Interviewer: The target is coenzyme PQQ synthesis protein D (PqqD) from Clostridia.

Target sequence: MKLKKEFLCHTTDQEAMLVPTGRAGFAGLVRGNKTLGIILNLLEKETTEAEIIAAMKARFDAPEEVLARDVRTALQNLRDVGALAE

Starting nanobody, numbered sequentially along the chain: QVQLQESGGGLVQAGGSLRVSCAASGRTFSNYRMAWFRQAPGKEREFLAAMLSPLMTVYGDSVRGRFTISRDYAKNSVDLQLDGLRPEDTAVYYCAAQPKSFKTLRRENFKYWGQGTQVTVSS

Modelled complex:
């Protein structure tokens, strides 16, 4: 899975932004927190849910089940707006 | 079974700010996505913002960074902060809800609507 090339990703230390270009399933701007931003950066290349969870575990001092839930939620939200290529 | 009630509308000067709130009944937030729309005189209802999850929000094209959607857990509400208001932002602002199983944020997919709150921006 990876981010579709039709979506421009911009991240900072505190937040994330996705901007659809050309034809998107919806017109609008996606905004998210730092956690979403890290996940978006990992999705710049082909990856898996398991690899994303592992990368989050290496970066955050949080229970694995919390990180896994956040990753799963983010991936589903990205599917809902049509931003995820699988 | 979903009951939505908006509040916080009023008259504000151009350049000003206003916060509108949407109180929702009981278990609404666990099963539904919440969104804000508006309708100006003579125009169709326009999507402004939705909360997909605590991680991710979506904004319509007309917002251009001036509005912020947020959840207030203490009040059990979804709020829309309106900044940099202009006379063309004058409209009735509506809270709406759709089941989380829906895949799009189109107006026709929102089944529950509040009564609306009037926001009037003077020059």
């Amino acid at each position: 899975m990876k981010l579709k090339k039709e979506f421009l990703c911009h991240t900072t230390d505190q937040e994330a932004m996705l901007v659809p270009t050309g034809r998107a399933g919806f017109a609008g701007l996606v905004r998210g927190n730092k956690t979403l931003g890290i996940i978006l950066n990992l999705l710049e290349k082909e990856t898996t849910e398991a690899e994303i969870i592992a990368a989050m575990k290496a970066r955050f001092d949080a229970p694995e089940e919390v990180l896994a839930r956040d990753v799963r939620t983010a991936l589903q939200n990205l599917r809902d707006v049509g931003a995820l290529a699988e | 079974q979903v009951q939505l009630q908006e509040s916080g509308g009023g008259l504000v000067q151009a350049g000003g700010s206003l916060r509108v709130s949407c109180a929702a009944s009981g278990r609404t937030f666990s099963n539904y996505r919440m969104a804000w729309f508006r309708q100006a005189p003579g125009k169709e209802r326009e999507f402004l913002a939705a909360m997909l999850s605590p991680l991710m929000t979506v904004y319509g094209d007309s917002v251009r960074g001036r509005f912020t959607i947020s959840r207030d857990y203490a009040k059990n509400s979804v709020d829309l902060q309106l900044d940099g208001l202009r006379p063309e932002d004058t409209a009735v602002y509506y809270c709406a809800a759709q089941p989380k199983s829906f895949k799009t944020l189109r107006r026709e997919n929102f089944k529950y609507w509040g009564q609306g709150t009037q926001v009037t921006v003077s020059s």

Designer: Every structure, gain, loss and neutral result here is computed, not measured.

Interviewer: What does L55H/V58K do to the nanobody?

Designer: In CDR2, Leu55 rests against target Thr35, Asp70, Thr73 and Ala74, and Val58 against target Phe26. The mutant is a far poorer predicted binder. His55 keeps a backbone hydrogen bond to target Asn33 but loses leucine's packing, while Lys58 reaches target Val30 and Val81. Polar side chains may suit these partly greasy surfaces badly, though either change could be responsible.

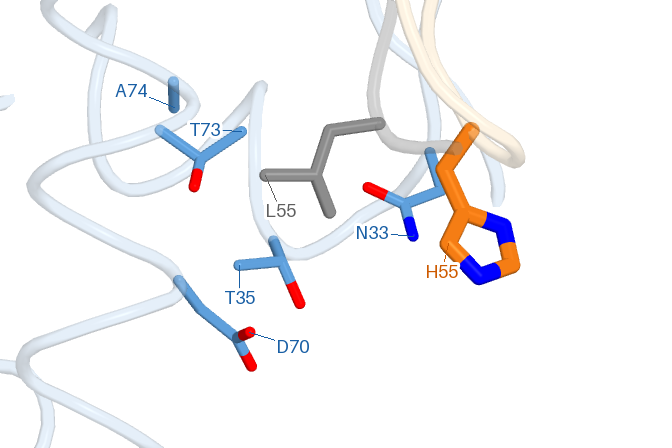
L55H is shown with the old side chain gray, the new one orange, and target Asn33, Thr35, Asp70, Thr73 and Ala74 blue. Here and below, any dashes link polar atoms that lie close in one sampled model; some don't hold up in repeat predictions, and the text doesn't count them.

Interviewer: And F29S/P54D?

Designer: Phe29 in CDR1 has no stable target contact, and Pro54 in CDR2 only grazes target Asn33. The pair comes out ahead in the prediction and becomes the reference, the design that further changes build on. Neither new residue adds a contact, so the interface offers no clear explanation.

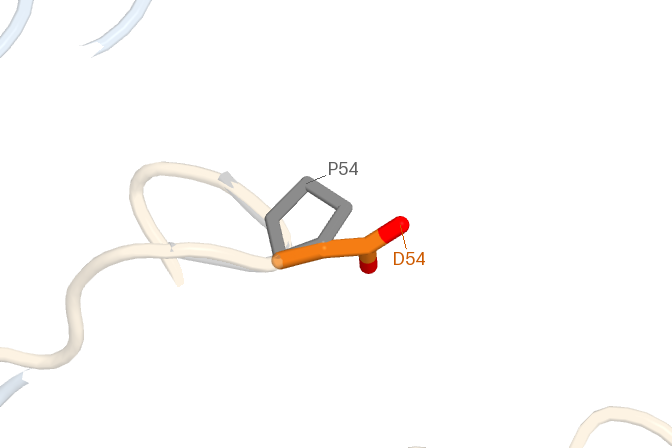
P54D is shown with no target residue near enough to draw.

Interviewer: How about T28S/L55M?

Designer: Thr28 in CDR1 makes no lasting contact, while Leu55 occupies the patch around target Thr35 and Ala74. This mutant is expected to enhance affinity, and both changes are kept. Met55 preserves leucine's contacts and also presses against target Asn33. Its flexible chain may fit more closely, although its effect isn't separated from Ser28's.

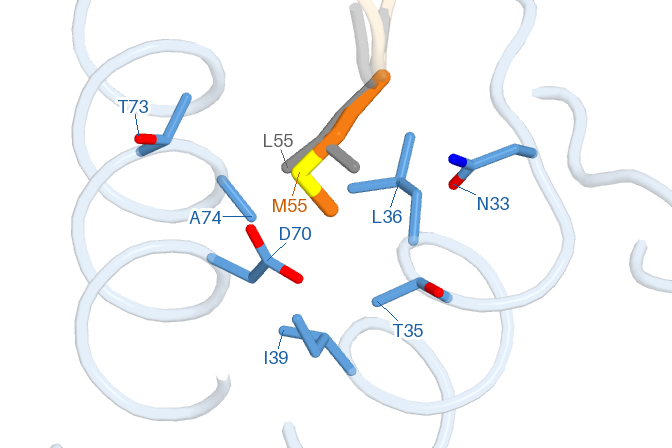
L55M appears among target Asn33, Thr35, Asp70, Thr73 and Ala74.

Interviewer: What happens with Y59M/R106Q?

Designer: Tyr59 in CDR2 pairs its backbone with target Leu29 and leans on target Arg31; Arg106 in CDR3 has no regular partner. The mutant comes out behind in the prediction. Met59 retains the backbone bond but loses the Arg31 contact, which suggests that an aromatic ring is useful beside that arginine.

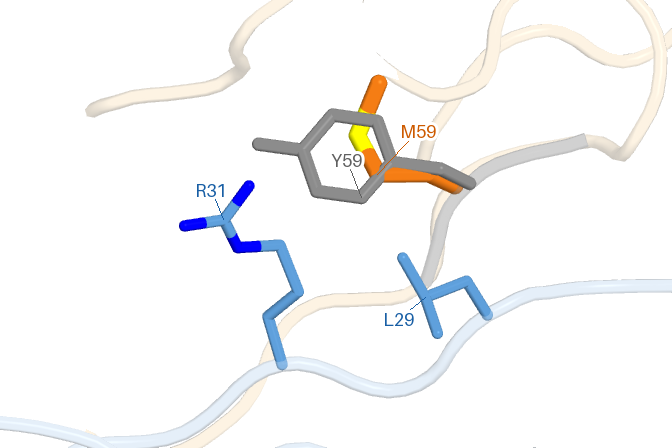
Y59M is drawn beside target Leu29 and Arg31.

Interviewer: What about M55F/V58I?

Designer: Met55 spans target Asn33, Thr35, Asp70, Thr73 and Ala74, and Val58 touches target Phe26. The changes are expected to reduce affinity sharply. Phe55 lets go of target Thr35 and Asp70, while Ile58 adds target Val30 and Val81. A rigid ring may fit poorly, or the extra bulk at 58 may shift the binder's strand.

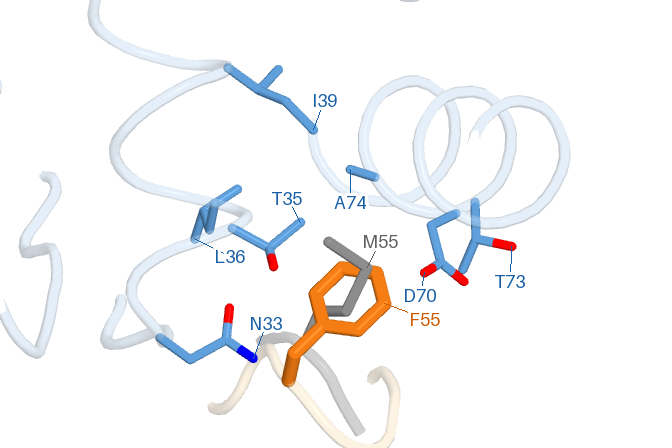
M55F is shown near target Asn33, Thr35, Leu36, Asp70, Thr73 and Ala74.

Interviewer: And M56W/T57D?

Designer: In CDR2, Met56 nestles among target Val30, Leu36, Asn77 and Leu78, and Thr57 pairs backbones with target Arg31. This mutant falls far behind in the prediction. No reliable bound arrangement emerges, so there are no new contacts to interpret. Tryptophan may overfill the pocket, but the aspartate could also contribute.

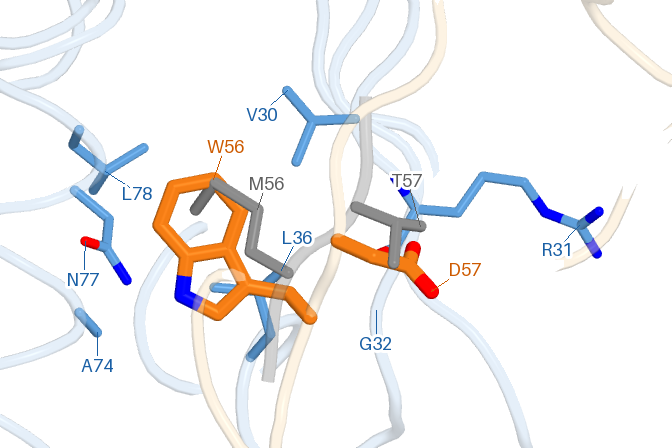
M56W/T57D appears with target Val30, Arg31, Leu36, Asn77 and Leu78.

Interviewer: How does K103R/R106T fare in CDR3?

Designer: Lys103 just brushes target Asp80, and Arg106 has no persistent contact. Predicted affinity is essentially unchanged, so the reference stays. Arg103 skims target Arg79 and Asp80, and Thr106 finds no partner. Both positions seem peripheral.

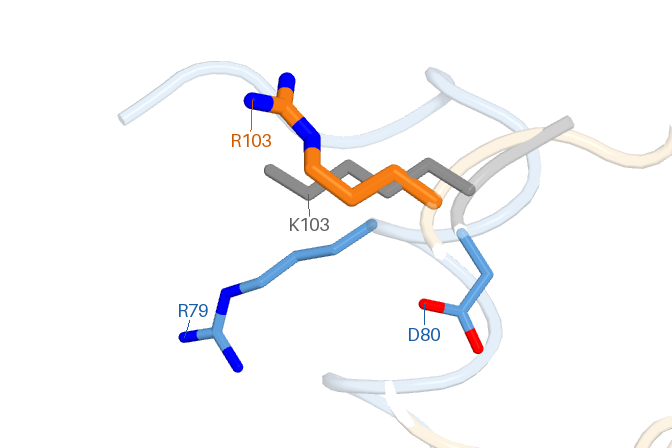
K103R is drawn near target Arg79 and Asp80.

Interviewer: What does R33Y do alone?

Designer: Arg33 in CDR1 forms a salt bridge with target Asp80. The mutant is a better predicted binder and becomes the reference. Tyr33 lies against Asp80 and hydrogen-bonds to both it and target Asn77. Engaging neighbouring turns of the target helix apparently outweighs the lost charge pair.

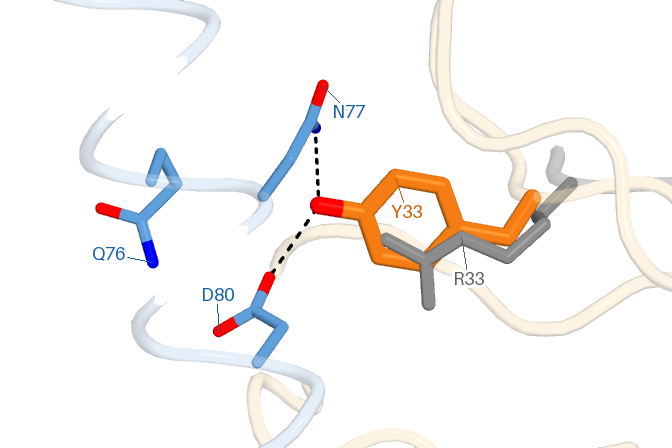
R33Y is shown beside target Gln76, Asn77 and Asp80.

Interviewer: And D54E/V58S?

Designer: Asp54 lightly touches target Asn33, and Val58 now sits against target Ala27. The pair is expected to reduce affinity. Glu54 holds no steady contact, while Ser58 hydrogen-bonds to the backbone of target Ala27 and Leu29. Those bonds may not repay the cost of taking a hydroxyl out of water, though Glu54 could share the blame.

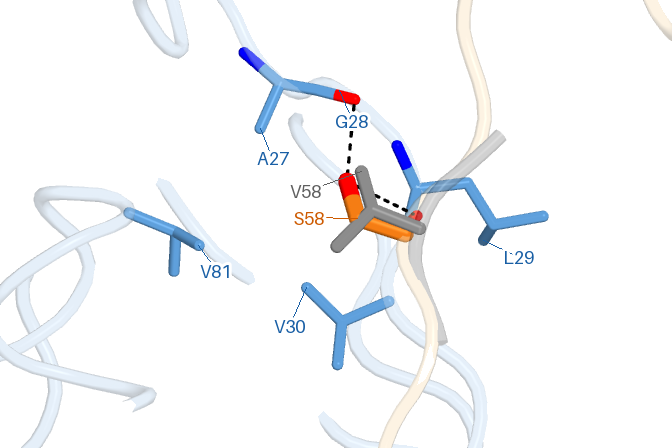
V58S appears with target Ala27, Gly28, Leu29, Val30 and Val81.

Interviewer: What about M55F/L105A?

Designer: Met55 covers its patch, including target Ala74, and Leu105 in CDR3 makes a backbone hydrogen bond with target Asp80. The result is a poorer predicted binder. Phe55 loses Ala74, and Ala105 loses the backbone bond. Both Phe55 mutants give up some packing, hinting at a shape mismatch, but neither isolates the ring.

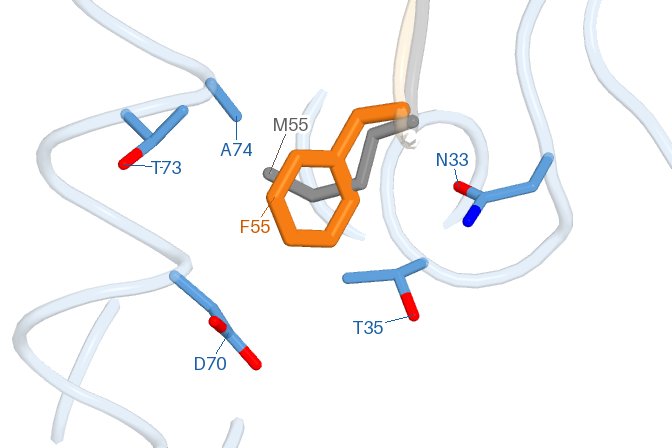
M55F is drawn among target Asn33, Thr35, Asp70, Thr73 and Ala74.

Interviewer: How does Y33F compare?

Designer: The binder's Tyr33 hydrogen-bonds to target Asn77 and Asp80. Removing its hydroxyl is expected to reduce affinity. Phe33 still rests on Asp80 but makes neither bond. Since this is the only change, it points to the hydroxyl as an important part of tyrosine's contribution.

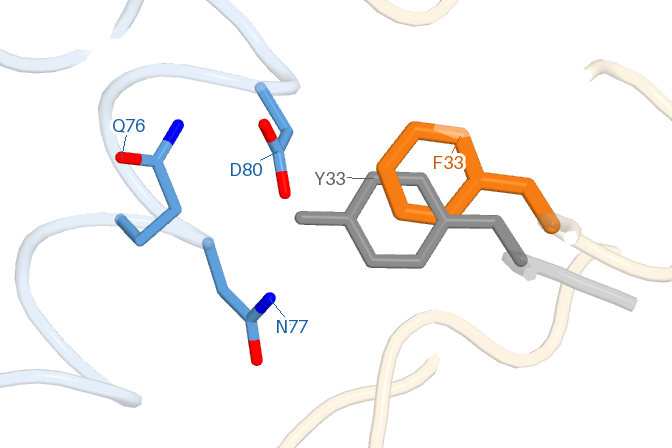
Y33F is shown next to target Gln76, Asn77 and Asp80.

Interviewer: And S53I/V58I?

Designer: Ser53 in CDR2 hydrogen-bonds to target Asn77, and Val58 meets target Ala27. The prediction puts this mutant far behind, with no trustworthy placement on the target. Isoleucine at 53 removes a hydroxyl and adds bulk, which could disrupt the fit. However, Ile58 also appears in an earlier steep decline, so either change may matter.

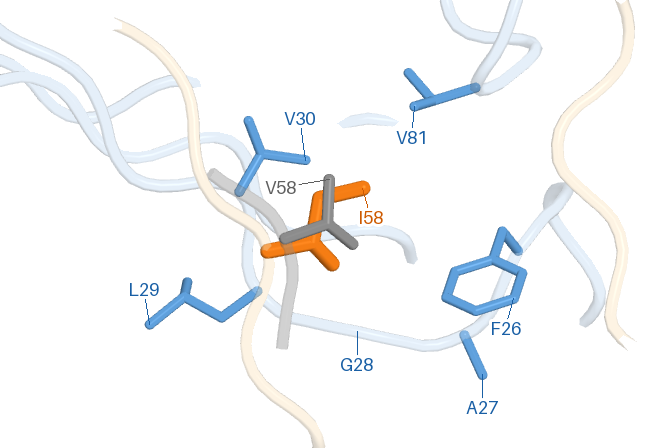
V58I appears near target Phe26, Ala27, Val30 and Val81.

Interviewer: What comes of T57E/T104H?

Designer: Thr57 pairs with the backbone of target Arg31, and Thr104 in CDR3 grazes target Asp80. The mutant comes out about level in the prediction and isn't kept. Glu57 preserves the pairing, and His104 gains a backbone hydrogen bond to Asp80. Position 57 probably works mainly through its backbone; the glutamate forms no salt bridge with Arg31.

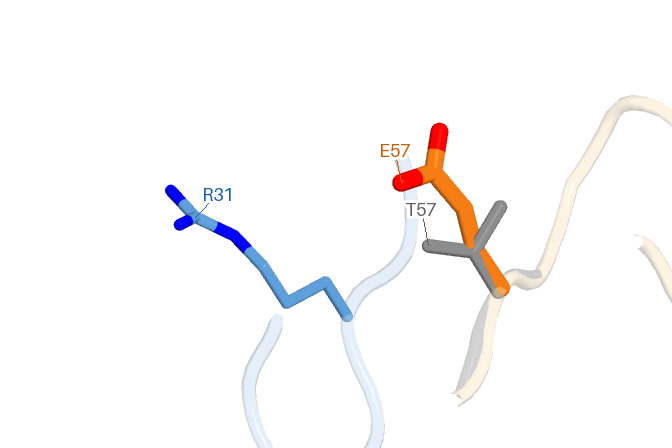
T57E is drawn beside target Arg31.

Interviewer: How about Y33R/T104S?

Designer: Tyr33 links target Asn77 and Asp80, while Thr104 scarcely reaches Asp80. This is a poorer predicted binder. Arg33 recovers its salt bridge but lacks the Asn77 bond, and Ser104 has no stable contact. That agrees with the earlier single change favoring tyrosine over arginine.

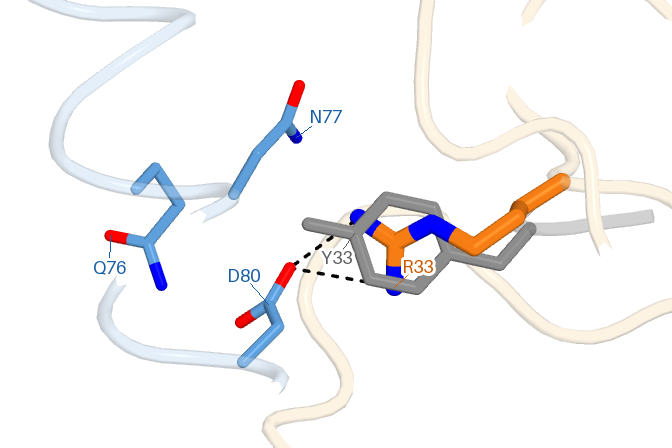
Y33R is shown with target Gln76, Asn77 and Asp80.

Interviewer: And L52V/L105K?

Designer: Leu52 in CDR2 leans on target Asn77, and Leu105 bonds to the backbone of target Asp80. These changes are expected to reduce affinity greatly. Val52 still touches Asn77, but Lys105 disengages. As with Ala105, replacing leucine may unsettle the loop that presents the backbone bond, though the shorter Val52 could also hurt.

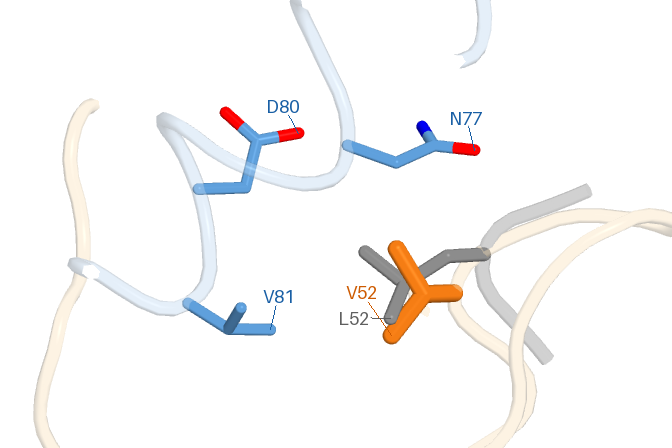
L52V appears near target Asn77, Asp80 and Val81.

Interviewer: What does M56L/K103H do?

Designer: Met56 now contacts target Val30, Leu36, Asn77, Leu78 and Val81, and Lys103 brushes target Asp80. The mutant comes out ahead in the prediction and becomes the reference. Leu56 keeps those pocket contacts except Val81, His103 skims target Gln76 and Asp80, and the binder's Phe110 gains contact with target Phe26. Leucine may fill the pocket with less flexibility to lose, but neither change can be credited alone.

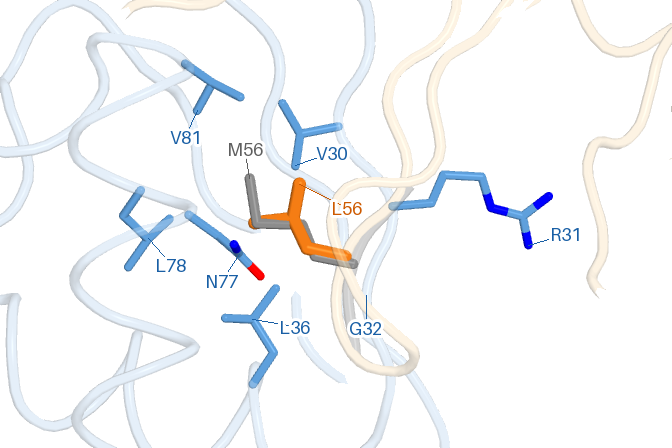
M56L is drawn among target Val30, Leu36, Asn77, Leu78 and Val81.

Interviewer: Which design is best overall?

Designer: That one, carrying T28S/F29S/R33Y/P54D/L55M/M56L/K103H. It is a far better predicted binder than the starting nanobody, with a confidently modelled interface.

Its sequence is: QVQLQESGGGLVQAGGSLRVSCAASGRSSSNYYMAWFRQAPGKEREFLAAMLSDMLTVYGDSVRGRFTISRDYAKNSVDLQLDGLRPEDTAVYYCAAQPKSFHTLRRENFKYWGQGTQVTVSS

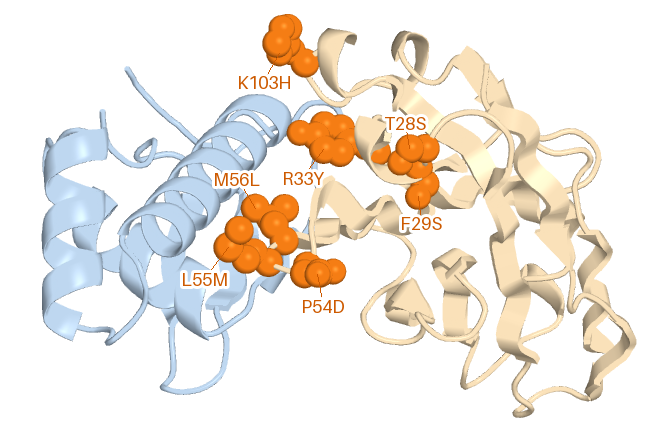
The whole final complex shows the target in pale blue and the binder in pale orange, with side chains that differ from the start as orange spheres.

Interviewer: So what does this target want from a binder?

Designer: The predictions favor a CDR2 running along the target's strand, with binder positions 55, 57 and 59 pairing backbones with target Asn33, Arg31 and Leu29. On that scaffold they prefer flexible, nonpolar Met55, medium-sized hydrophobic Leu56, small nonpolar Val58 and aromatic Tyr59, although these preferences all come from paired changes.

The clearest evidence supports the binder's Tyr33, whose hydroxyl reaches target Asn77 and Asp80. Binder Leu52 and Ser53 also engage Asn77, and Leu105 holds the backbone of Asp80. In the final model, target Phe26 is surrounded by the binder's framework Phe37 and Phe47 and its CDR3 Leu105, Arg107 and Phe110.

The predictions argue against losing the hydroxyl at binder position 33 and, less certainly, against rings at 55, a very bulky residue at 56, or replacing Ser53, Val58 or Leu105. Positions 103, 104 and 106 appear more tolerant.